# Designing a minibinder against a Penicillium DUF892 family protein

The site on this Penicillium DUF892 family protein posed a problem of mixed chemistry. Its helices present aromatic and aliphatic side chains among acids and bases, so a binder has to cover greasy patches while accommodating charges of both signs.

Target sequence: MSPSDLIELETWVEIYKEECLSFKASLETQAGILRNTSEGVNRIKDVRKELISLSHQAERIKEAAFEMVDETPDSVYVRNATPEWLSSRFGDPQLEQVCISMEYSLDRLAFELRADPSMDLMVAGHLEQMTDNIEMDFL

Starting 90-residue minibinder: RRRRRRRRKMSEEDRAYIKDLLQRFVNGDPDAFDEAFEYLKENGFSFEDFYSVFRELIDKYEENDLPPDTKKNLRSFFDQFDDYWRLRRQ

In silico complex, binder last:
Amino acid sequence: MSPSDLIELETWVEIYKEECLSFKASLETQAGILRNTSEGVNRIKDVRKELISLSHQAERIKEAAFEMVDETPDSVYVRNATPEWLSSRFGDPQLEQVCISMEYSLDRLAFELRADPSMDLMVAGHLEQMTDNIEMDFL
Amino acid sequence: RRRRRRRRKMSEEDRAYIKDLLQRFVNGDPDAFDEAFEYLKENGFSFEDFYSVFRELIDKYEENDLPPDTKKNLRSFFDQFDDYWRLRRQ
Repeated sequence: MSPSDLIELETWVEIYKEECLSFKASLETQAGILRNTSEGVNRIKDVRKELISLSHQAERIKEAAFEMVDETPDSVYVRNATPEWLSSRFGDPQLEQVCISMEYSLDRLAFELRADPSMDLMVAGHLEQMTDNIEMDFL
Repeated sequence: RRRRRRRRKMSEEDRAYIKDLLQRFVNGDPDAFDEAFEYLKENGFSFEDFYSVFRELIDKYEENDLPPDTKKNLRSFFDQFDDYWRLRRQ
């Protein structure tokens, strides 16, 4: 691996971590909004729109993960430069499936809130589980 | 050495066809989901490819009010997608 290849990888890793931290913070914010009943039902509409936006952010995280896994040689230097969860996925044919589940969950949760606003606390719980998963798996 | 998964890329014609099938399903055609699934298999498209087209429809529906029949059909779609998604994870 050349020095410029390693710098490019470290740049991608930094972008990936920033997206994951921003994504996690946004999930926590939306879960908190759903649990704050003092804002009434108007909060549901805003949260739905943010969940769709978050689904697109999850797609960007997936694309960043694919760039690191697909375009980078698997070596001891690469594994040391990437987050442990992601480096364990080099060559994993199921990486697409794992990454897509976040996008899908957010699209479905946004739909469930639109179909039935009384699902707010259940959706909040799912968002909180996603923040735990991001912290444990993606970071 | 890493191995990249090879698949046929969707043309604009492929995307338009799948979008039409998804629109038919949302409008209540019970055969459209299976037709879309068979099209994916015949052409070697991934679930990611299929889902990318579906997300265009979700974005469109978020901009507009959903008729009651559309809500029911979208819930049915998510339920069928969950079934397929679980099978792929095995």

All structures were computed, and each outcome describes a change in binding that was predicted rather than measured. Each trial mutated the reference, meaning the best design up to that point.

## The binder's helices 3 and 4

Trial 1 changed Val26 to Ala (helix 1), Glu48 to Asp (helix 3), Leu66 to Ile (loop) and Arg75 to Ser (helix 4), and ranked worse. Val26 had no steady target contact. Glu48 had lain against the target's Ile100 and like-charged Glu96, Leu66 against its Arg114, and Arg75 against its Phe111, with a salt bridge to Glu112. The variant could not be placed confidently, leaving the cause open.

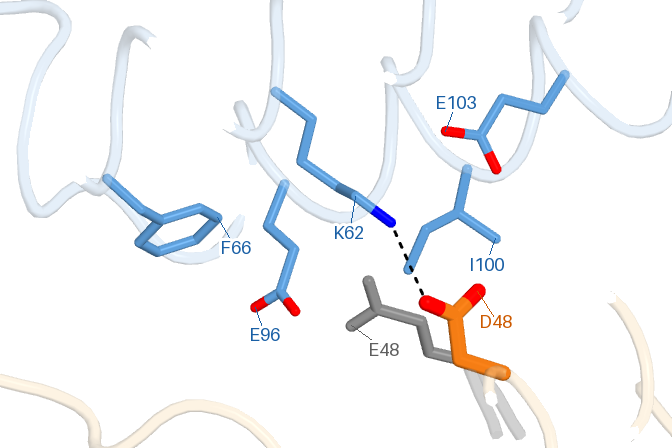
Glu48 to Asp near target Lys62, Glu96 and Ile100, with the old side chain gray, the new one orange and target residues blue. The close-ups each come from a single predicted structure, whose polar contacts are dashed; the text follows the consensus of the predictions, so the two can differ.

In trial 2, Arg75 to Ser with Arg88 to Ser, both in helix 4, was disfavored by the calculation. Arg88 had only grazed the target's Gln97, so shortening the better-connected Arg75 was the likelier cause, though no reliable pose emerged to check this.

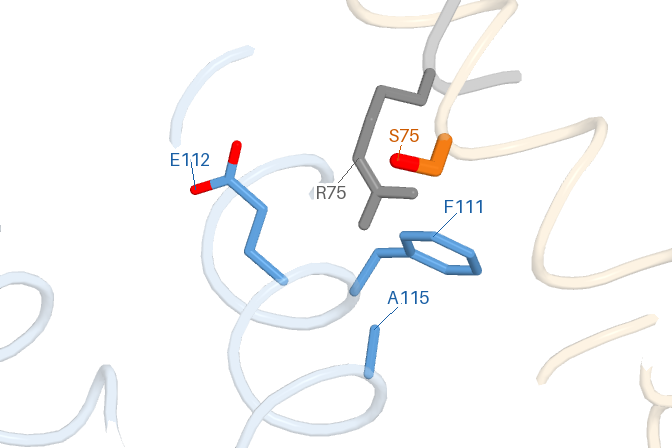
Arg75 to Ser beside target Phe111, Glu112 and Ala115.

Trial 3, Lys71 to Trp and Leu74 to Phe in helix 4, lowered predicted affinity. Leu74 had rested on the target's Phe111, while Lys71 brushed Phe111 and Arg114. The new rings may have crowded this patch, but their placement was uncertain.

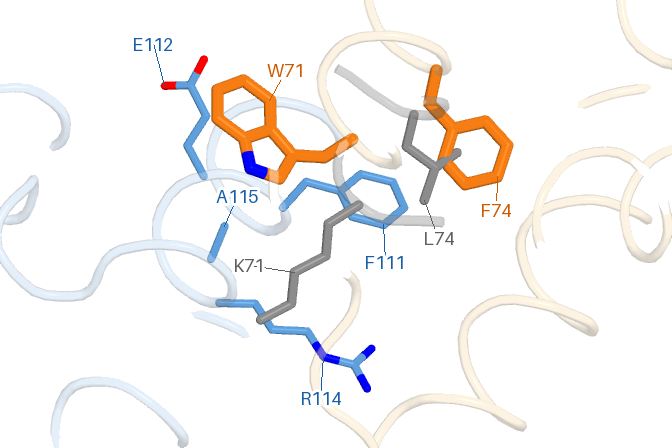
Lys71 to Trp and Leu74 to Phe near target Phe111 and Arg114.

Trial 4 combined Arg75 to Ser, Asp82 to Leu, Trp85 to Phe and Arg88 to Asp along helix 4, and ranked worse. Asp82 had bonded to the target's Tyr104 and Arg108, and Trp85 had covered its Gln97, Ile100 and Ser101. With Arg75 also gone and no dependable pose, the mutations could not be judged separately.

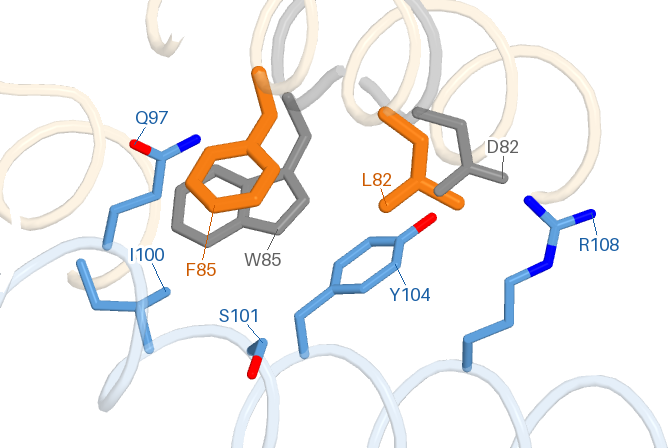
Trp85 to Phe and Asp82 to Leu, overlaid on the earlier pose near target Ile100, Tyr104 and Arg108.

The calculation disfavored trial 5, Glu48 to Ser with Arg55 to Gln in helix 3. Arg55 had formed salt bridges with the target's Glu59, Glu103 and Asp107 and hydrogen bonds with its Ser55 and His56. Neutral glutamine cannot offset that acidic cluster, a plausible explanation, although the variant's pose was unresolved.

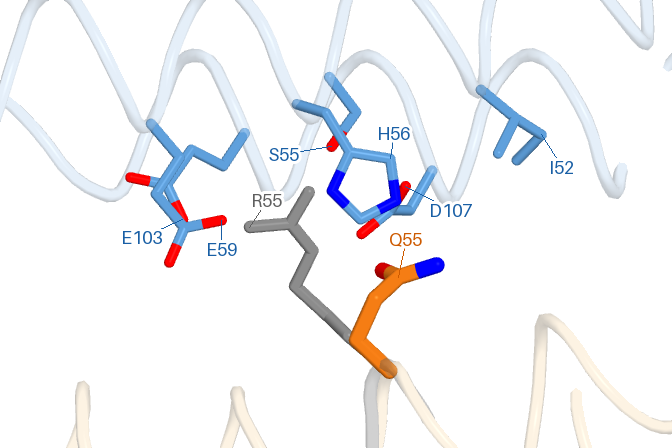
Arg55 to Gln, overlaid on the earlier pose near target Glu59, Glu103 and Asp107.

## The target's Glu96 and Arg114 flanks

Trial 6 changed Phe37 to Trp (helix 2), Phe47 to Gln (helix 3) and Trp85 to Met (helix 4), and ranked better, becoming the reference. Position 37 stayed off the interface, Gln47 came just within reach of the target's Gln97 and Ile100, and Met85 kept packing on both while leaving Ser101. Salt bridges from the binder's Glu62 to Arg114 and Asp82 to Arg108 disappeared, so the contacts did not explain the gain.

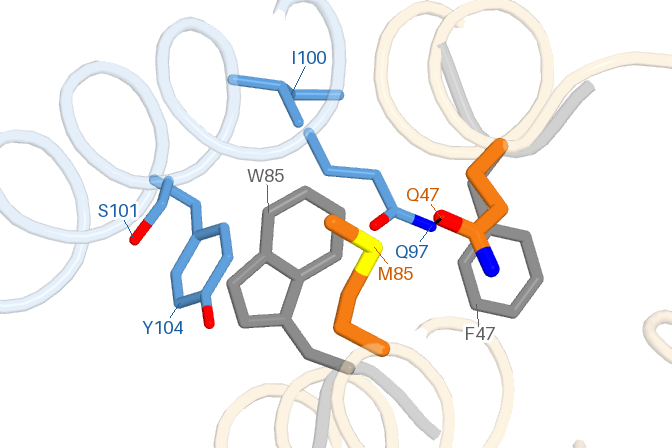
Trp85 to Met and Phe47 to Gln beside target Gln97, Ile100 and Ser101.

Predicted affinity increased in trial 7, Glu48 to Ser with Asp83 to Ala (helix 4), and both were kept. Glu48 had paired with the target's Lys62, but close to its acidic Glu59, Glu96 and Glu103. Ser48 hydrogen-bonded to Lys62 and Glu96 and still met Ile100, while position 83 made no steady contact. Relief of repulsion probably helped, suggesting that Gln55 had been the liability in trial 5.

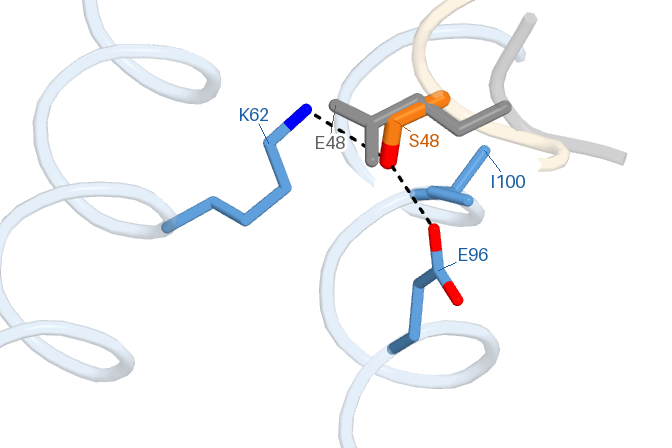
Glu48 to Ser among target Lys62, Glu96 and Ile100.

Trial 8, Glu62 to Met (helix 3) with Asp82 to Leu, was favored and carried forward. Met62 gave up a salt bridge to the target's Arg48 and packed against Arg48, Phe111 and Arg114, hydrogen-bonding to the last through backbone. Leu82 lost a hydrogen bond to the target's Tyr104 but stayed against it. Aromatic rings and arginine stems offer nonpolar surface, which may have suited either substitution.

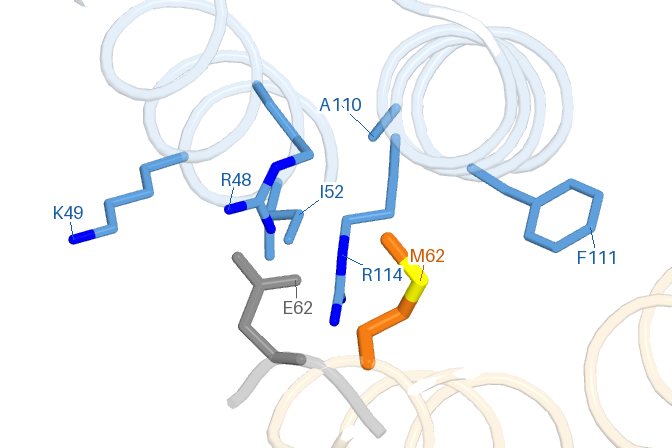
Glu62 to Met near target Arg48, Ile52, Phe111 and Arg114.

## The target's acidic cluster and Phe111 patch

Trial 9, Arg7 to Asn in the N-terminal loop with Arg55 to Tyr, ranked far worse. Arg7 had been paired with the target's Glu96, and Arg55 with its Glu59 and Glu103. No credible pose was found, but both mutations removed positive charge facing acids.

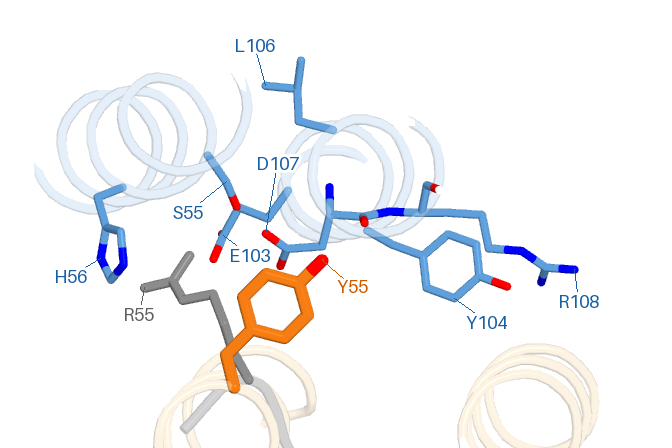
Arg55 to Tyr, overlaid on the earlier pose near target His56, Glu103 and Asp107.

Leu74 to Ile with Arg75 to Pro left predicted affinity about unchanged in trial 10, and neither was kept. Ile74 still packed on the target's Phe111. Pro75 lost Phe111 and the Glu112 salt bridge, but also removed a positive charge near the target's Arg108, and the binder's Tyr61 regained a backbone hydrogen bond to Arg114. These effects may have cancelled.

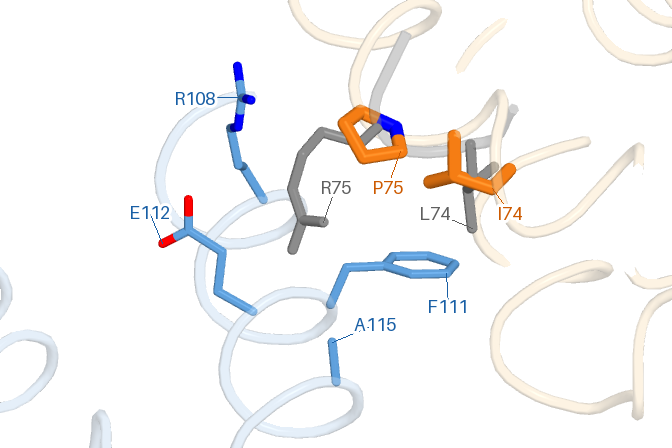
Arg75 to Pro and Leu74 to Ile near target Arg108, Phe111 and Glu112.

Trial 11 changed Arg3 to Ala in the N-terminal loop and Asp69 to Glu, Lys71 to Ile and Arg89 to Asn in helix 4; it ranked better and became the reference. Positions 3 and 69 remained without steady contacts. Lys71 had packed on the target's Ala115, whereas Ile71 covered Phe111 too, and Asn89 gained a hydrogen bond to its Gln97. Either addition could have contributed.

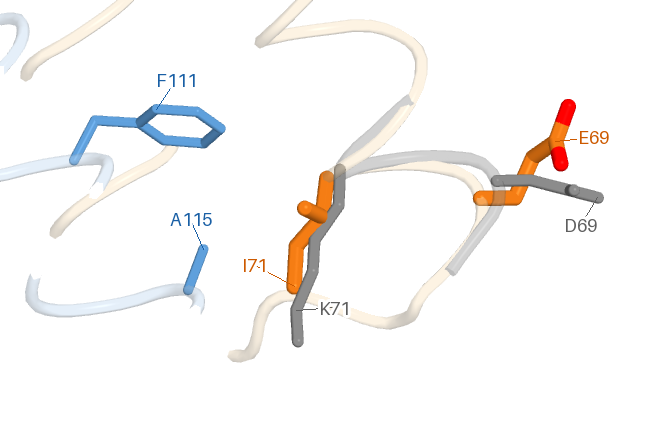
Lys71 to Ile and Asp69 to Glu, with target Phe111 and Ala115.

Predicted affinity decreased in trial 12, which made Arg6 to Gly (N-terminal loop), Ile71 to Arg and Arg75 to Ser. Position 6 had no steady contact either way. Arg71 held the target's Ala115 but left Phe111, while Ser75 kept Phe111 but lost Glu112. A new salt bridge from the binder's Asp65 to Arg114 apparently did not compensate.

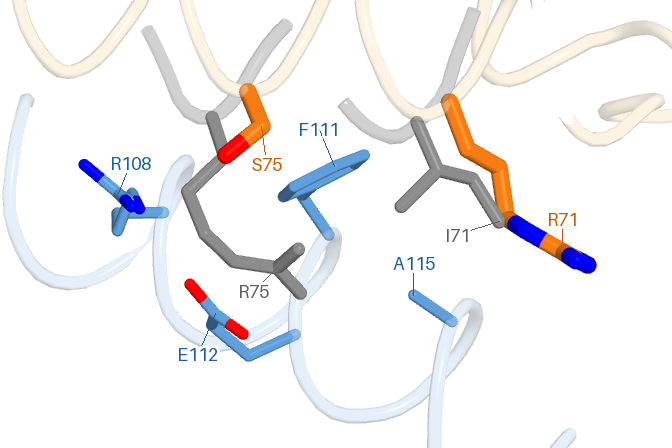
Arg75 to Ser and Ile71 to Arg near target Phe111, Glu112 and Ala115.

## The target's Tyr104 face and the binder's loops

Trial 13, Tyr51 to Ala (helix 3) with Phe78 to Met and Arg86 to Val (helix 4), was strongly disfavored. Tyr51 had packed on the target's Ile100, Glu103 and Tyr104 and hydrogen-bonded to Asp107. Phe78 had spanned its Tyr104, Asp107, Arg108 and Phe111, while Arg86 had no steady partner. Removing the central rings probably undermined the interface, though the variant gave no trustworthy pose.

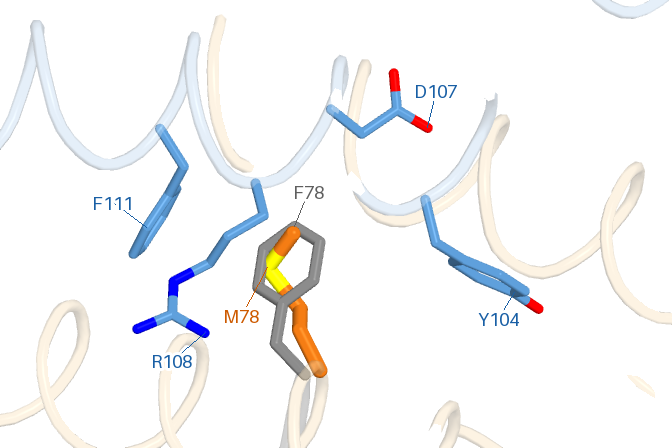
Phe78 to Met beside target Tyr104, Asp107, Arg108 and Phe111.

Trial 14, the loop mutations Arg7 to His and Leu66 to Met, ranked about level, so the reference stayed. His7 traded a salt bridge with the target's Glu96 for a glancing contact, while Met66 added Phe111 to the existing packing on Arg114. This tolerance pointed to Tyr55 as the larger problem in trial 9.

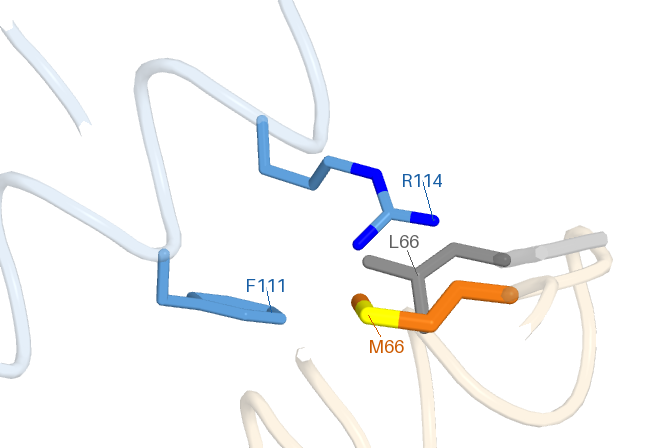
Leu66 to Met beside target Phe111 and Arg114.

Predicted affinity fell sharply in trial 15, with Arg5 to Tyr (N-terminal loop), Gln47 to Thr, Leu74 to Ile and Arg75 to Ala. Tyr5 lost the salt bridge to the target's Asp70, and Ala75 lost Glu112 and scarcely reached Phe111. Ile74 held Phe111, and Thr47 engaged Glu96 and Ile100, but the binder's Ser48 and Tyr51 each lost hydrogen bonding. Since trial 10 had tolerated Ile74 and the loss of Arg75, suspicion leaned toward positions 5 and 47.

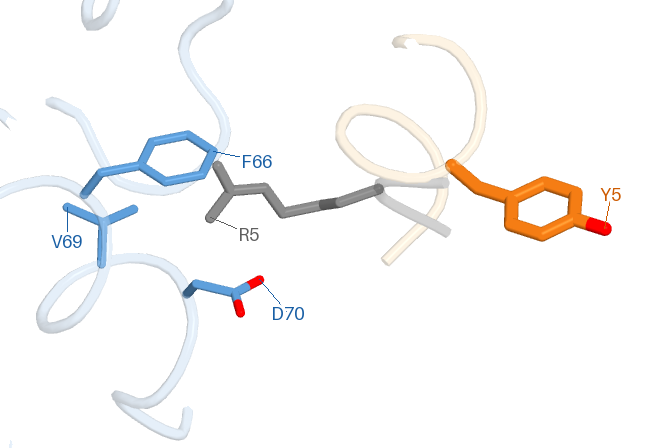
Arg5 to Tyr near target Phe66, Val69 and Asp70.

Trial 16 changed Arg5 to Leu, Leu74 to Arg and Phe78 to Tyr, and ranked far worse. It removed the partner of the target's Asp70, put a charge where leucine had met Phe111, and added a hydroxyl to a closely packed ring. Any of these could have hurt, and the pose was too uncertain to tell.

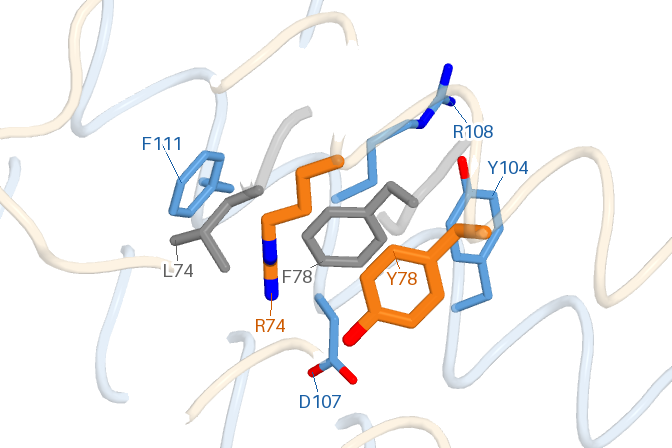
Phe78 to Tyr and Leu74 to Arg near target Tyr104, Arg108 and Phe111.

The calculation strongly disfavored trial 17: Arg1 to Lys (N-terminal loop), Arg55 to Lys, Phe78 to Trp and Asp79 to Asn (helix 4). Position 1 stayed off the target. Lys55 kept only a faint contact with the target's Asp107, suggesting that charge alone could not replace arginine's broad, hydrogen-bonding guanidinium. Trp78 also lost the target's Tyr104, and Asn79 reduced a salt bridge with Arg108 to a hydrogen bond.

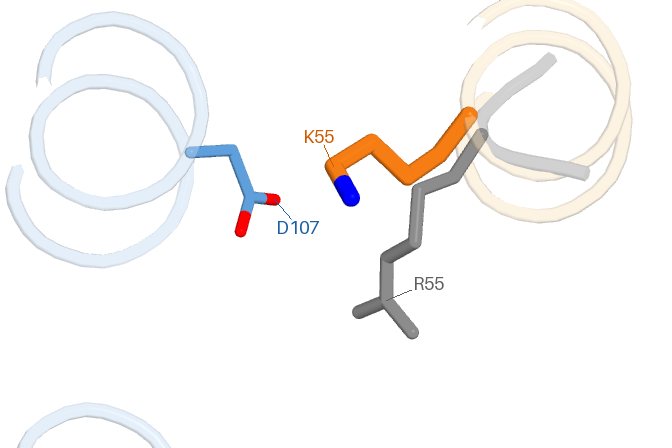
Arg55 to Lys near target Asp107, with the old binder overlaid on the new pose.

## The interface as a whole

The best design came from trial 11 and carried the mutations of trials 6, 7, 8 and 11. It ranked far better than the start, with a confidently predicted interface.

Final sequence: RRARRRRRKMSEEDRAYIKDLLQRFVNGDPDAFDEAWEYLKENGFSQSDFYSVFRELIDKYMENDLPPETIKNLRSFFDQFLAYMRLRNQ

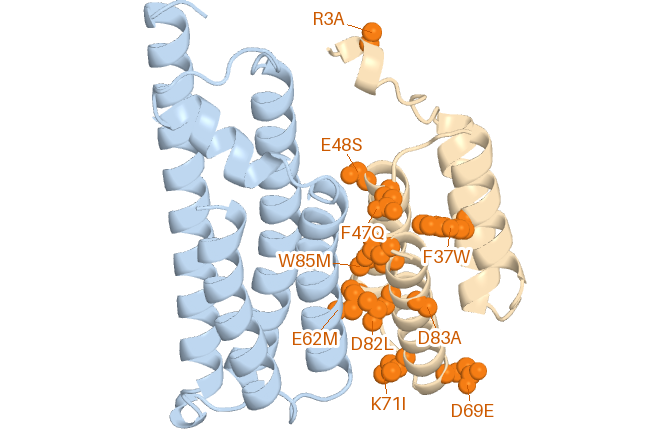
The final complex, with the target pale blue, the binder pale orange and side chains that differ from the start as orange spheres.

No mutation was tested alone, so these preferences are inferences. The predictions favor arginine at binder position 55, facing the target's Glu59, Glu103 and Asp107, with Tyr51 and Phe78 against its Tyr104 face. Around this center they favor aliphatic side chains: Met62, Ile71 and Leu or Ile at 74 on the target's Phe111 patch, Leu82 on its Tyr104, and Met85 near its Gln97 and Ser101. At the edges, the preferred design placed a small, neutral Ser48 by the target's Lys62 and Glu96, Asn89 by Gln97, and Arg5, Arg75 and Asp79 opposite Asp70, Glu112 and Arg108 respectively.

The calculations argue against replacing the binder's Arg55, even with lysine, or altering Tyr51 or Phe78. They also discourage an acid at 48, aromatic or charged side chains at 71 and 74, loss of Arg5, and serine or alanine at 75.